Reading substitutions in a minibinder against pyridoxamine 5'-phosphate oxidase

A lysine stands out at this site on pyridoxamine 5'-phosphate oxidase from Alphaproteobacteria, offering a positive charge beside a stretch of greasy side chains and exposed backbone. The starting binder, a 65-residue helical protein, brings a loop up to that lysine. Every structure and every change in binding described here comes from computation, and none has been measured.

Target sequence: MTEEELHATIRELLAGQKDMTIATIRPDGFPQATVVSYVNEDSDIYFGCGDHSQKAENIARDDRVSCTITAPYTDWNEIRGLSLGGHAARITQPDELQRIEQLFITKFPQVMDYAIGPPEGVAFIRVRPKVVSVLDYTKGFGHSELVYL

Starting binder: MSRFFEGLSVREKIEFFAHFFGPDLFDPNDRERARKAVESFLRFFGLSEEEFSEEDYRFFLRVSR

The two are predicted to dock like this:
Amino acid sequence: MTEEELHATIRELLAGQKDMTIATIRPDGFPQATVVSYVNEDSDIYFGCGDHSQKAENIARDDRVSCTITAPYTDWNEIRGLSLGGHAARITQPDELQRIEQLFITKFPQVMDYAIGPPEGVAFIRVRPKVVSVLDYTKGFGHSELVYL
Amino acid sequence: MSRFFEGLSVREKIEFFAHFFGPDLFDPNDRERARKAVESFLRFFGLSEEEFSEEDYRFFLRVSR
């Protein structure tokens, strides 16, 4: 696939799913994997978490993360997904928070009554992917391609 | 979309918070993190401690993994 086609595939797979697994680094060096509801803007990924959650504290201490996103399938030849590594940071800029909240309302309209200003008790996190493995078994069983962003 | 949160019970609010903002109580013996996670939940929904029972707390811990 061309680089342009790979980037379009990444955006499509991100937009097409609601949940991802994110791995963060605990203070003791063990990974911690949790499921989060996310939105994307191009290849950037955003999610909210409790502001005193373990993942928020892990990210504040060590910003290296890994995420997986998988599309549902019934046939192994239809497997599509992403596995990525990148850096996570808490969003503090009010204009960026406002824009991200609108992305959440669009993707998860059940939170609409919620989007009156930045909520208390929650941190919004931006994940910026550095390396992405794109799985697409529609191009052959086991097909994957590596993208550096 | 409707006023989704106005009709939710405390239990339903817990389920929503755990789903979207996962407190990730990985270590069940980390009582300090559990307390902070509950405080974040209460702040998020504007609830007082009086509105959050011991039964609510046990449910919160169960669904926040």
């Amino acid at each position: 696939m061309t680089e342009e086609e790979l980037h379009a595939t990444i955006r499509e797979l991100l937009a097409g799913q609601k949940d991802m697994t994110i791995a963060t680094i605990r203070p003791d060096g063990f990974p911690q994997a949790t499921v989060v509801s996310y939105v994307n803007e191009d290849s950037d990924i955003y999610f909210g978490c409790g502001d005193h959650s373990q993942k928020a504290e892990n990210i504040a201490r060590d910003d290296r993360v890994s995420c997986t996103i998988t599309a549902p399938y019934t046939d192994w030849n239809e497997i599509r997904g992403l596995s990525l590594g990148g850096h996570a940071a808490r969003i503090t800029q009010p204009d960026e928070l406002q824009r991200i909240e609108q992305l959440f309302i669009t993707k998860f309209p059940q939170v609409m009554d919620y989007a009156i200003g930045p909520p208390e008790g929650v941190a919004f996190i931006r994940v910026r992917p550095k390396v992405v493995s794109v799985l697409d078994y529609t191009k052959g069983f086991g097909h994957s391609e590596l993208v550096y962003l | 979309m409707s006023r989704f949160f106005e009709g939710l019970s405390v239990r339903e609010k817990i389920e929503f918070f755990a789903h979207f903002f996962g407190p990730d109580l990985f270590d069940p013996n980390d009582r300090e993190r559990a307390r902070k996670a509950v405080e974040s939940f209460l702040r998020f929904f504007g609830l007082s401690e009086e509105e959050f029972s011991e039964e609510d707390y046990r449910f919160f811990l169960r669904v926040s993994r």

Substitutions are always in the binder. Each mutant is compared with the parent sequence, the best design up to that point.

The first mutant is p.Met1Ile + p.Phe20Leu. Met1 lies against target Met112, while Phe20, in the second helix, rests on target Ser37, Phe108 and Val111. Predicted binding is weaker, and the parent sequence stays. No reliable bound arrangement emerges. Leucine may fill the ring's space poorly, but either substitution could be responsible.

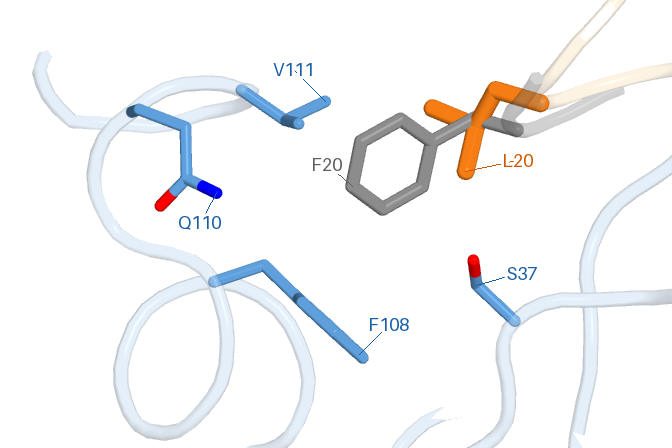
The p.Phe20Leu site with target Ser37, Phe108, Gln110 and Val111, showing the old side chain in gray, the new in orange and the target in blue. Here and below, any dashes link polar atoms that lie close in one sampled model; the text counts only contacts that most of the models share.

In p.Phe4Ile, the first helix gives up a ring that touches target Gln110. Predicted affinity is about the same, and the substitution is not kept. Ile4 meets target Met112 and Tyr114 instead, suggesting that one modest contact can replace another here.

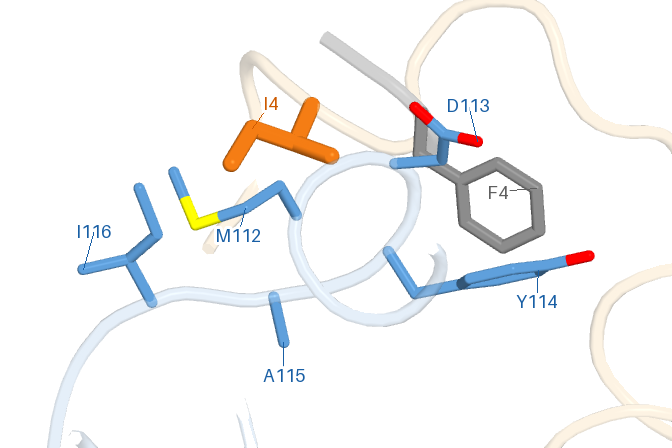
The p.Phe4Ile site near target Met112 and Tyr114, with the old binder overlaid on the new pose.

Next comes p.Arg3Phe + p.Arg43Asp. Arg3 hydrogen-bonds through its backbone to target Asp113; Arg43, in the third helix, forms a salt bridge with target Asp51 and lies along Glu120. The mutant is predicted to bind worse and is dropped. Its placement is uncertain, though an aspartate facing acidic neighbours is a plausible source of repulsion.

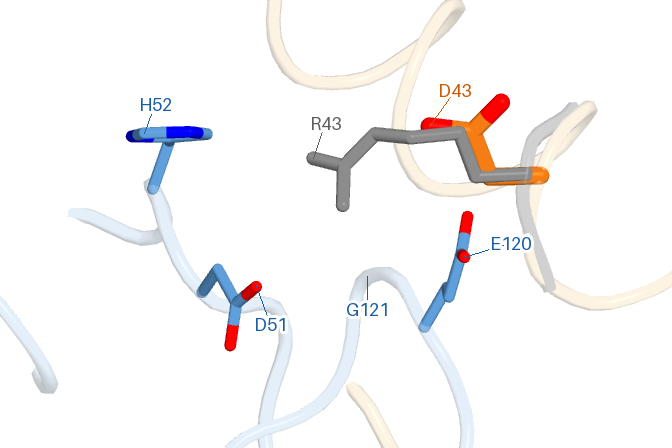
The p.Arg43Asp site with target Asp51, His52, Glu120 and Gly121.

The substitution p.Gly22Tyr alters the loop after the second helix, where the glycine backbone hydrogen-bonds to target Lys55. It is expected to reduce affinity and is rejected. The model finds no convincing complex. Glycine allows tight turns and close approach, either of which a bulky ring could prevent.

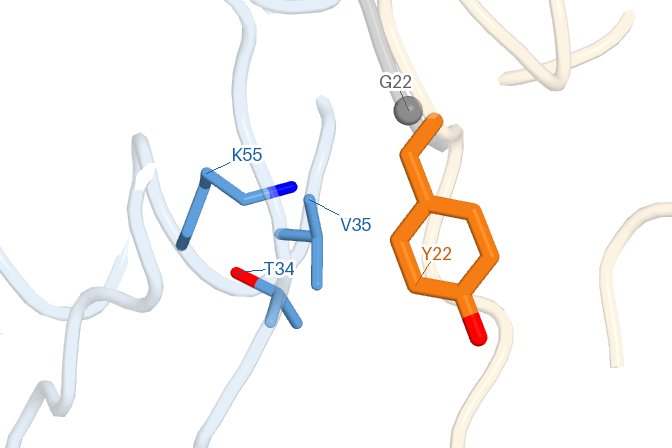
The p.Gly22Tyr site with target Thr34, Val35 and Lys55.

With p.Phe44Arg, a charge replaces a third-helix ring that contacts target Tyr114, Pro119 and Val122. This is predicted to be harmless but brings no gain, so the parent sequence stands. Arg44 only grazes target Glu120 and Val122, and the binder shifts. Its Phe20 leaves target Ser37 and Phe108, while its Ser2 and Pro23 gain hydrogen bonds to the backbone of target Asp113 and Gln54, respectively. Gains and losses may cancel.

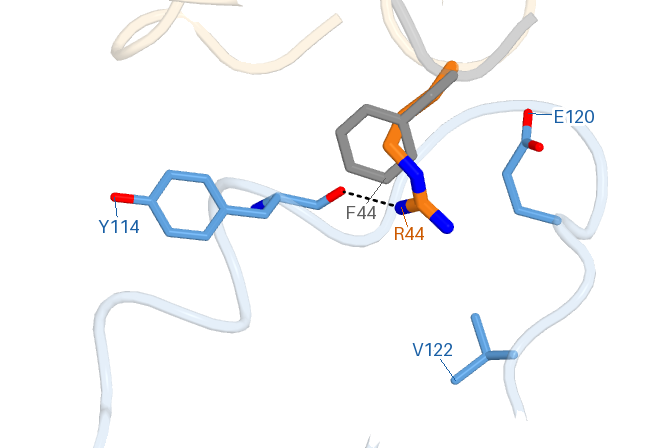
The p.Phe44Arg site with target Tyr114, Glu120 and Val122, the old binder overlaid on the new pose.

The mutant p.Arg43Glu changes only the arginine that pairs with target Asp51 beside Glu120. Predicted affinity is lower, and Arg43 stays. No dependable pose is obtained. This isolated result supports the inference that the acidic patch disfavors a negative partner, as the earlier aspartate also suggests.

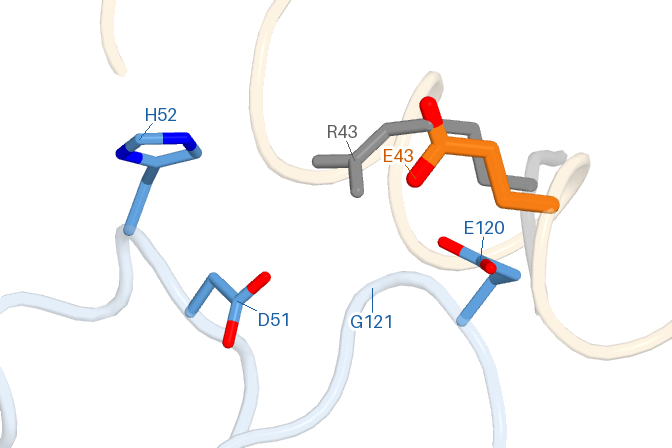
The p.Arg43Glu site with target Asp51, His52, Glu120 and Gly121.

In p.Phe4Met + p.Phe5Tyr, the outgoing rings touch target Gln110 (from Phe4) and Val111 and Tyr114 (from Phe5). Predicted binding is essentially unchanged, and neither substitution is retained. Met4 meets target Met112, and Tyr5 meets target Tyr114 and Ala115. Binder Leu8, Phe17 and Phe21 also gain contacts, so a busier interface need not be predicted to bind better.

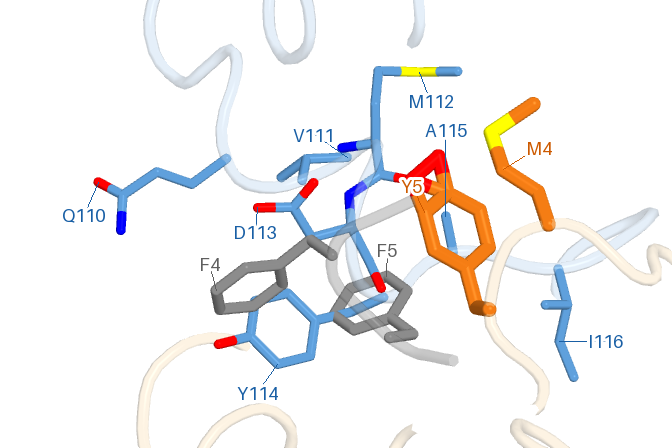
The p.Phe4Met + p.Phe5Tyr sites along target Gln110 to Ile116.

The substitution p.Arg3Tyr replaces the residue whose backbone bonds to target Asp113. Predicted affinity holds level, and the parent sequence is unchanged. Tyr3 lies against target Ile116, perhaps offsetting the lost bond. Tolerance of a ring here points toward Asp43 as the trouble in the earlier pair.

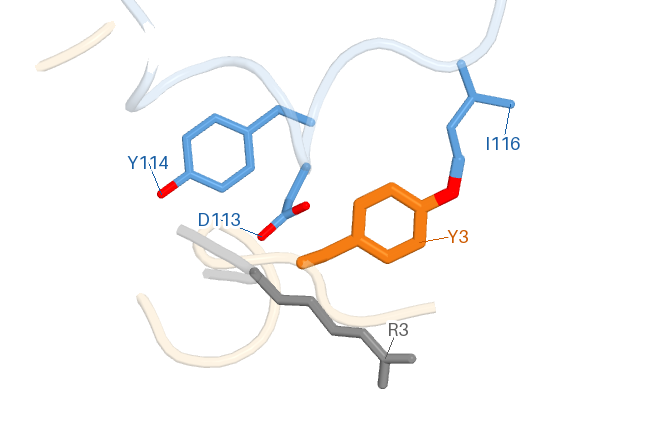
The p.Arg3Tyr site with target Asp113, Tyr114 and Ile116.

Now p.Phe5Leu puts a smaller hydrophobic side chain where the ring touches target Val111 and Tyr114. The mutant is predicted to bind better and becomes the parent sequence. Leu5 keeps only the Val111 contact, and binder Ser2 gains a hydrogen bond to the backbone of target Gln110. Less bulk may let the start of the chain settle against this target loop.

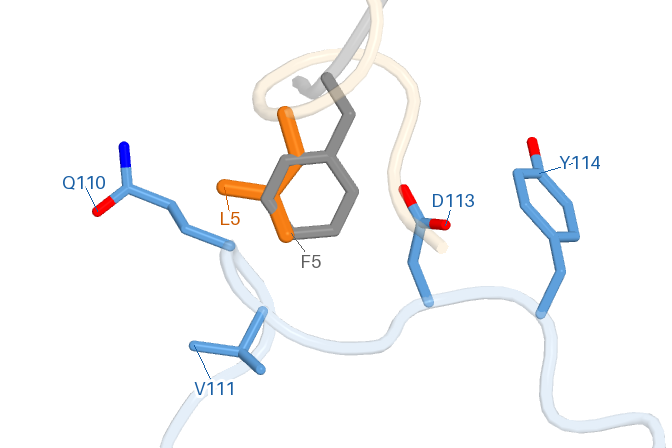
The p.Phe5Leu site with target Gln110, Val111, Asp113 and Tyr114.

The pair p.Arg33Lys + p.Ser40Gln changes the third helix. Arg33 hydrogen-bonds to target Gln54 and the His52 backbone and forms a salt bridge with Glu57; Ser40 hydrogen-bonds to target Asp51 beside Gly121. Predicted binding is far weaker, and the pair is discarded. The binder cannot be placed with confidence. Glutamine may be too long for serine's space, although this mutant cannot separate the two effects.

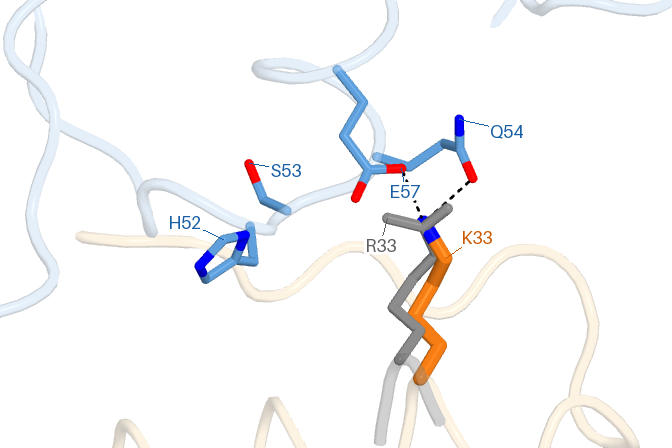
The p.Arg33Lys site with target His52, Ser53, Gln54 and Glu57.

In p.Ser2Asn + p.Phe20Ile, Ser2 is the residue bonded to the target Gln110 backbone, and Phe20 now sits among target Ser37, Phe104, Phe108 and Val111. The combination is predicted to be harmful and is not kept. Asn2 touches target Asp113 without the old bond, and Ile20 only brushes target Ser37 and Gly48. Both losses could contribute.

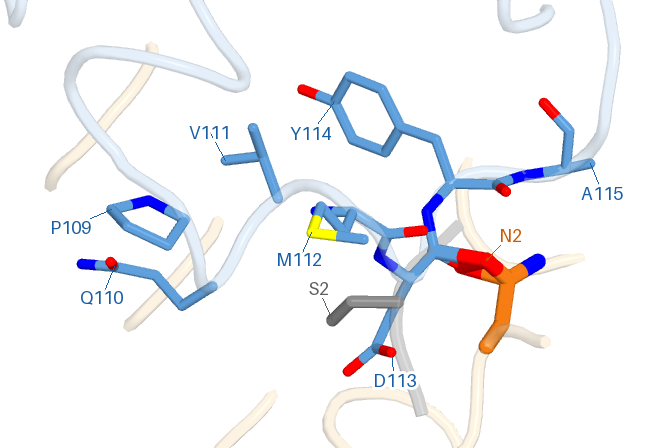
The p.Ser2Asn site along target Pro109 to Ala115.

The loop substitution p.Phe26Ala removes a ring that, in the current parent sequence, just skims target Gln32. Predicted affinity is lower, so Phe26 remains. Ala26 skims the same residue, and binder Ser2 and Asp24 even gain contacts. The contacts do not explain this result; the ring might support the binder's own loop.

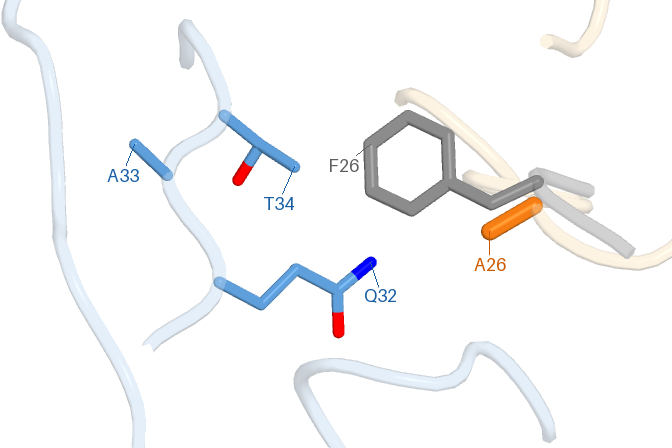
The p.Phe26Ala site with target Gln32, Ala33 and Thr34.

On its own, p.Ser2Gln lengthens the side chain that bonds to the target Gln110 backbone. This mutant is predicted to bind worse and is set aside. Gln2 scarcely reaches target Ile116. Binder Leu5 moves from target Val111 to Asp113, and Phe20 loses target Phe104, although binder His19 gains a bond to target Ser37. A short side chain seems to seat this end better.

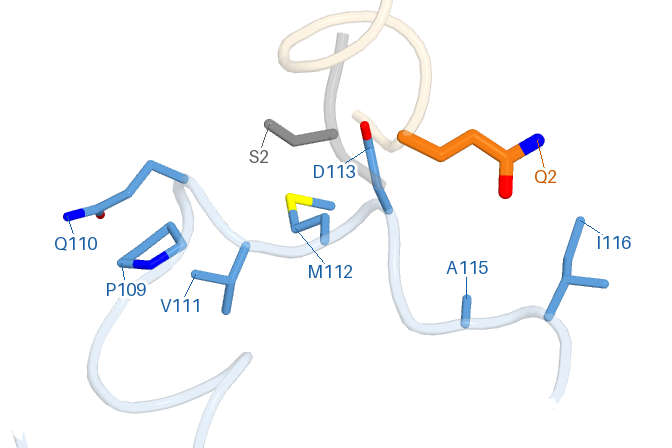
The p.Ser2Gln site with target Gln110, Val111, Asp113, Ile116 and their neighbours.

With p.Ser2Arg + p.Phe20Tyr, the serine at target Gln110 and the ring beside target Phe104, Phe108 and Val111 both change. The pair is expected to reduce affinity, and the parent sequence stays. No trustworthy pose results. Arginine may be too long, or tyrosine may bury a hydroxyl without a partner.

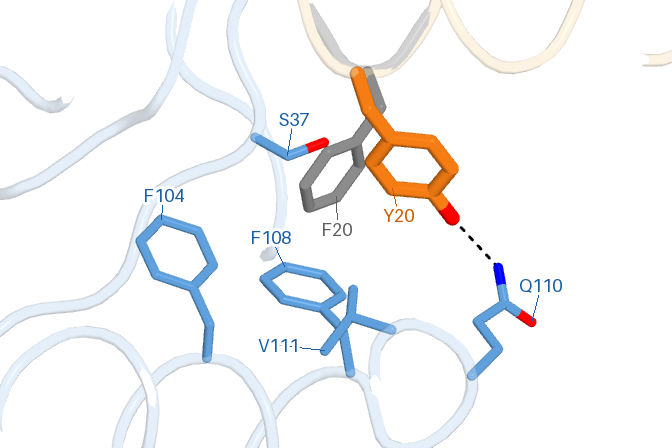
The p.Phe20Tyr site with target Ser37, Phe104, Phe108, Gln110 and Val111.

The mutant p.Phe16Met + p.Phe17Trp changes neighbours in the second helix. Phe16 contacts target Val111, while Phe17 only grazes target Gly50, Gly121 and Val122. Predicted binding is far stronger, and this becomes the parent sequence. Met16 keeps the Val111 contact, and Trp17 rests fully against target Gly50 and Val122. The backbones of binder Phe20 and Phe21 gain hydrogen bonds to target Ser37 and Lys55, respectively, while Phe21 loses its bond to target Gly50 and binder Asp24 gives up some contacts. The larger ring plausibly fills spare room, with flexible methionine accommodating it, but the credit belongs to the pair.

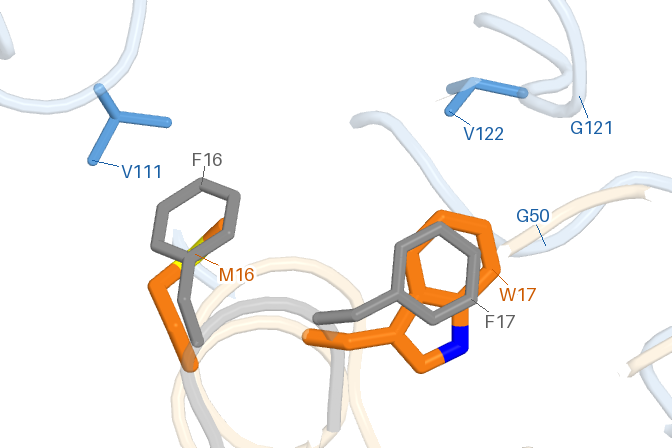
The p.Phe16Met + p.Phe17Trp sites with target Gly50, Val111, Gly121 and Val122.

Here p.Arg33Lys appears alone, replacing an arginine that hydrogen-bonds to target Gln54 and pairs with Glu57. It is expected to enhance affinity and is carried forward. Lys33 keeps the salt bridge without the Gln54 bond. Binder Phe26 settles against target Arg26 and Gln32, while binder Leu25 leaves target Gln32 and Thr34. The slimmer cation may let the loop adjust. This casts suspicion on Gln40 in the earlier pair, although the parent sequence has changed since then.

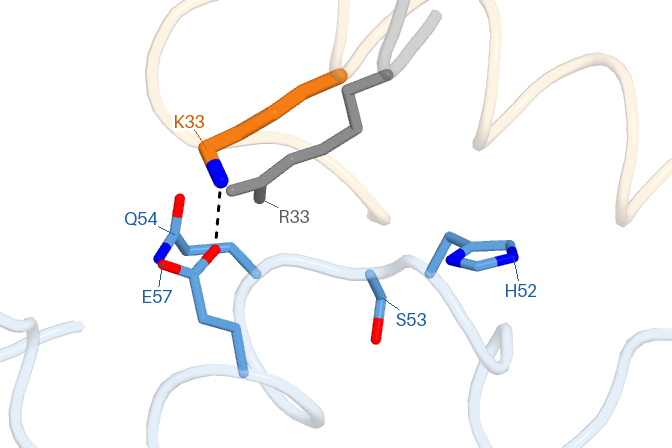
The p.Arg33Lys site beside target His52, Ser53, Gln54 and Glu57.

In p.Leu5Ile + p.Lys36Gln, the outgoing leucine touches target Val111 and the lysine lies along target His52. Predicted affinity is lower, and neither substitution is kept. Ile5 contacts target Tyr114 instead, Gln36 still meets His52, and binder Ser2 loses its bond to the target Gln110 backbone. Isoleucine's branching may unseat the first helix, but the lost charge could also matter.

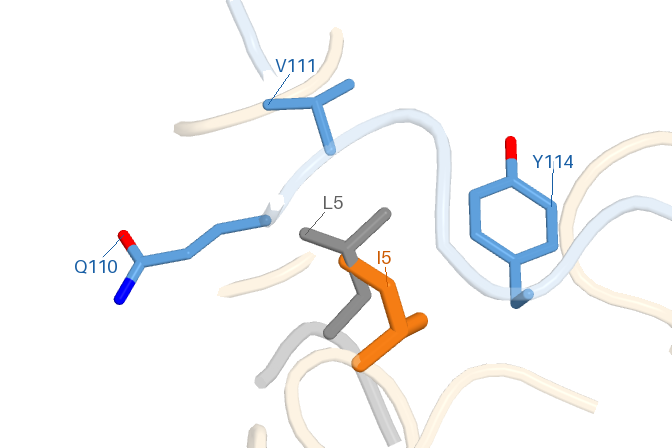
The p.Leu5Ile site with target Gln110, Val111 and Tyr114.

The best design overall carries p.Phe5Leu + p.Phe16Met + p.Phe17Trp + p.Arg33Lys. It is predicted to bind far better than the starting binder, with a confidently modelled interface.

Final binder: MSRFLEGLSVREKIEMWAHFFGPDLFDPNDREKARKAVESFLRFFGLSEEEFSEEDYRFFLRVSR

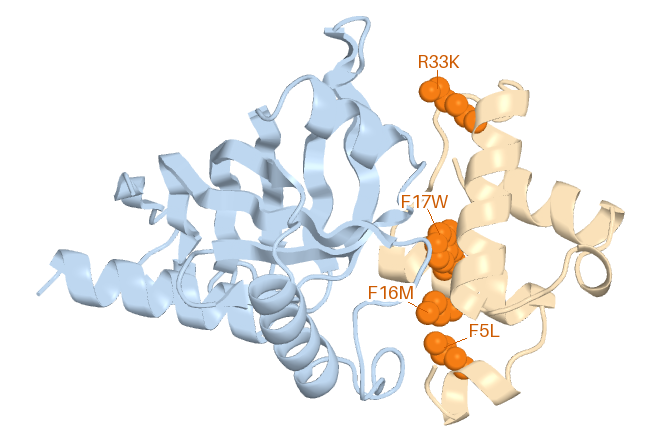
The whole final complex, with the target in pale blue, the binder in pale orange and side chains that differ from the start as orange spheres.

The predictions favor a hydrophobic centre on the binder's second helix: Trp17, together with Met16, reaching target Gly50, Val122 and Val111; Phe20 beside target Phe104 and Phe108; and Phe21, never varied, against target Gly48, Cys49 and Val122. Every mutant replacing Phe20 is predicted to bind worse, though each carries a second substitution. The following loop is best left with Gly22 at target Lys55 and a ring at binder position 26.

On the third helix, the predictions favor positive charges facing target acids, Lys33 at Glu57 and Arg43 at Asp51, probably with a small hydrogen-bonding residue at position 40. Near the binder's start, they favor Ser2 and Leu5 against target Gln110 and Val111, while binder positions 3, 4 and 44 tolerate the alternatives tried singly. The changes to avoid are an acid at position 43, a bulky ring at 22, alanine at 26 and a long side chain at 2.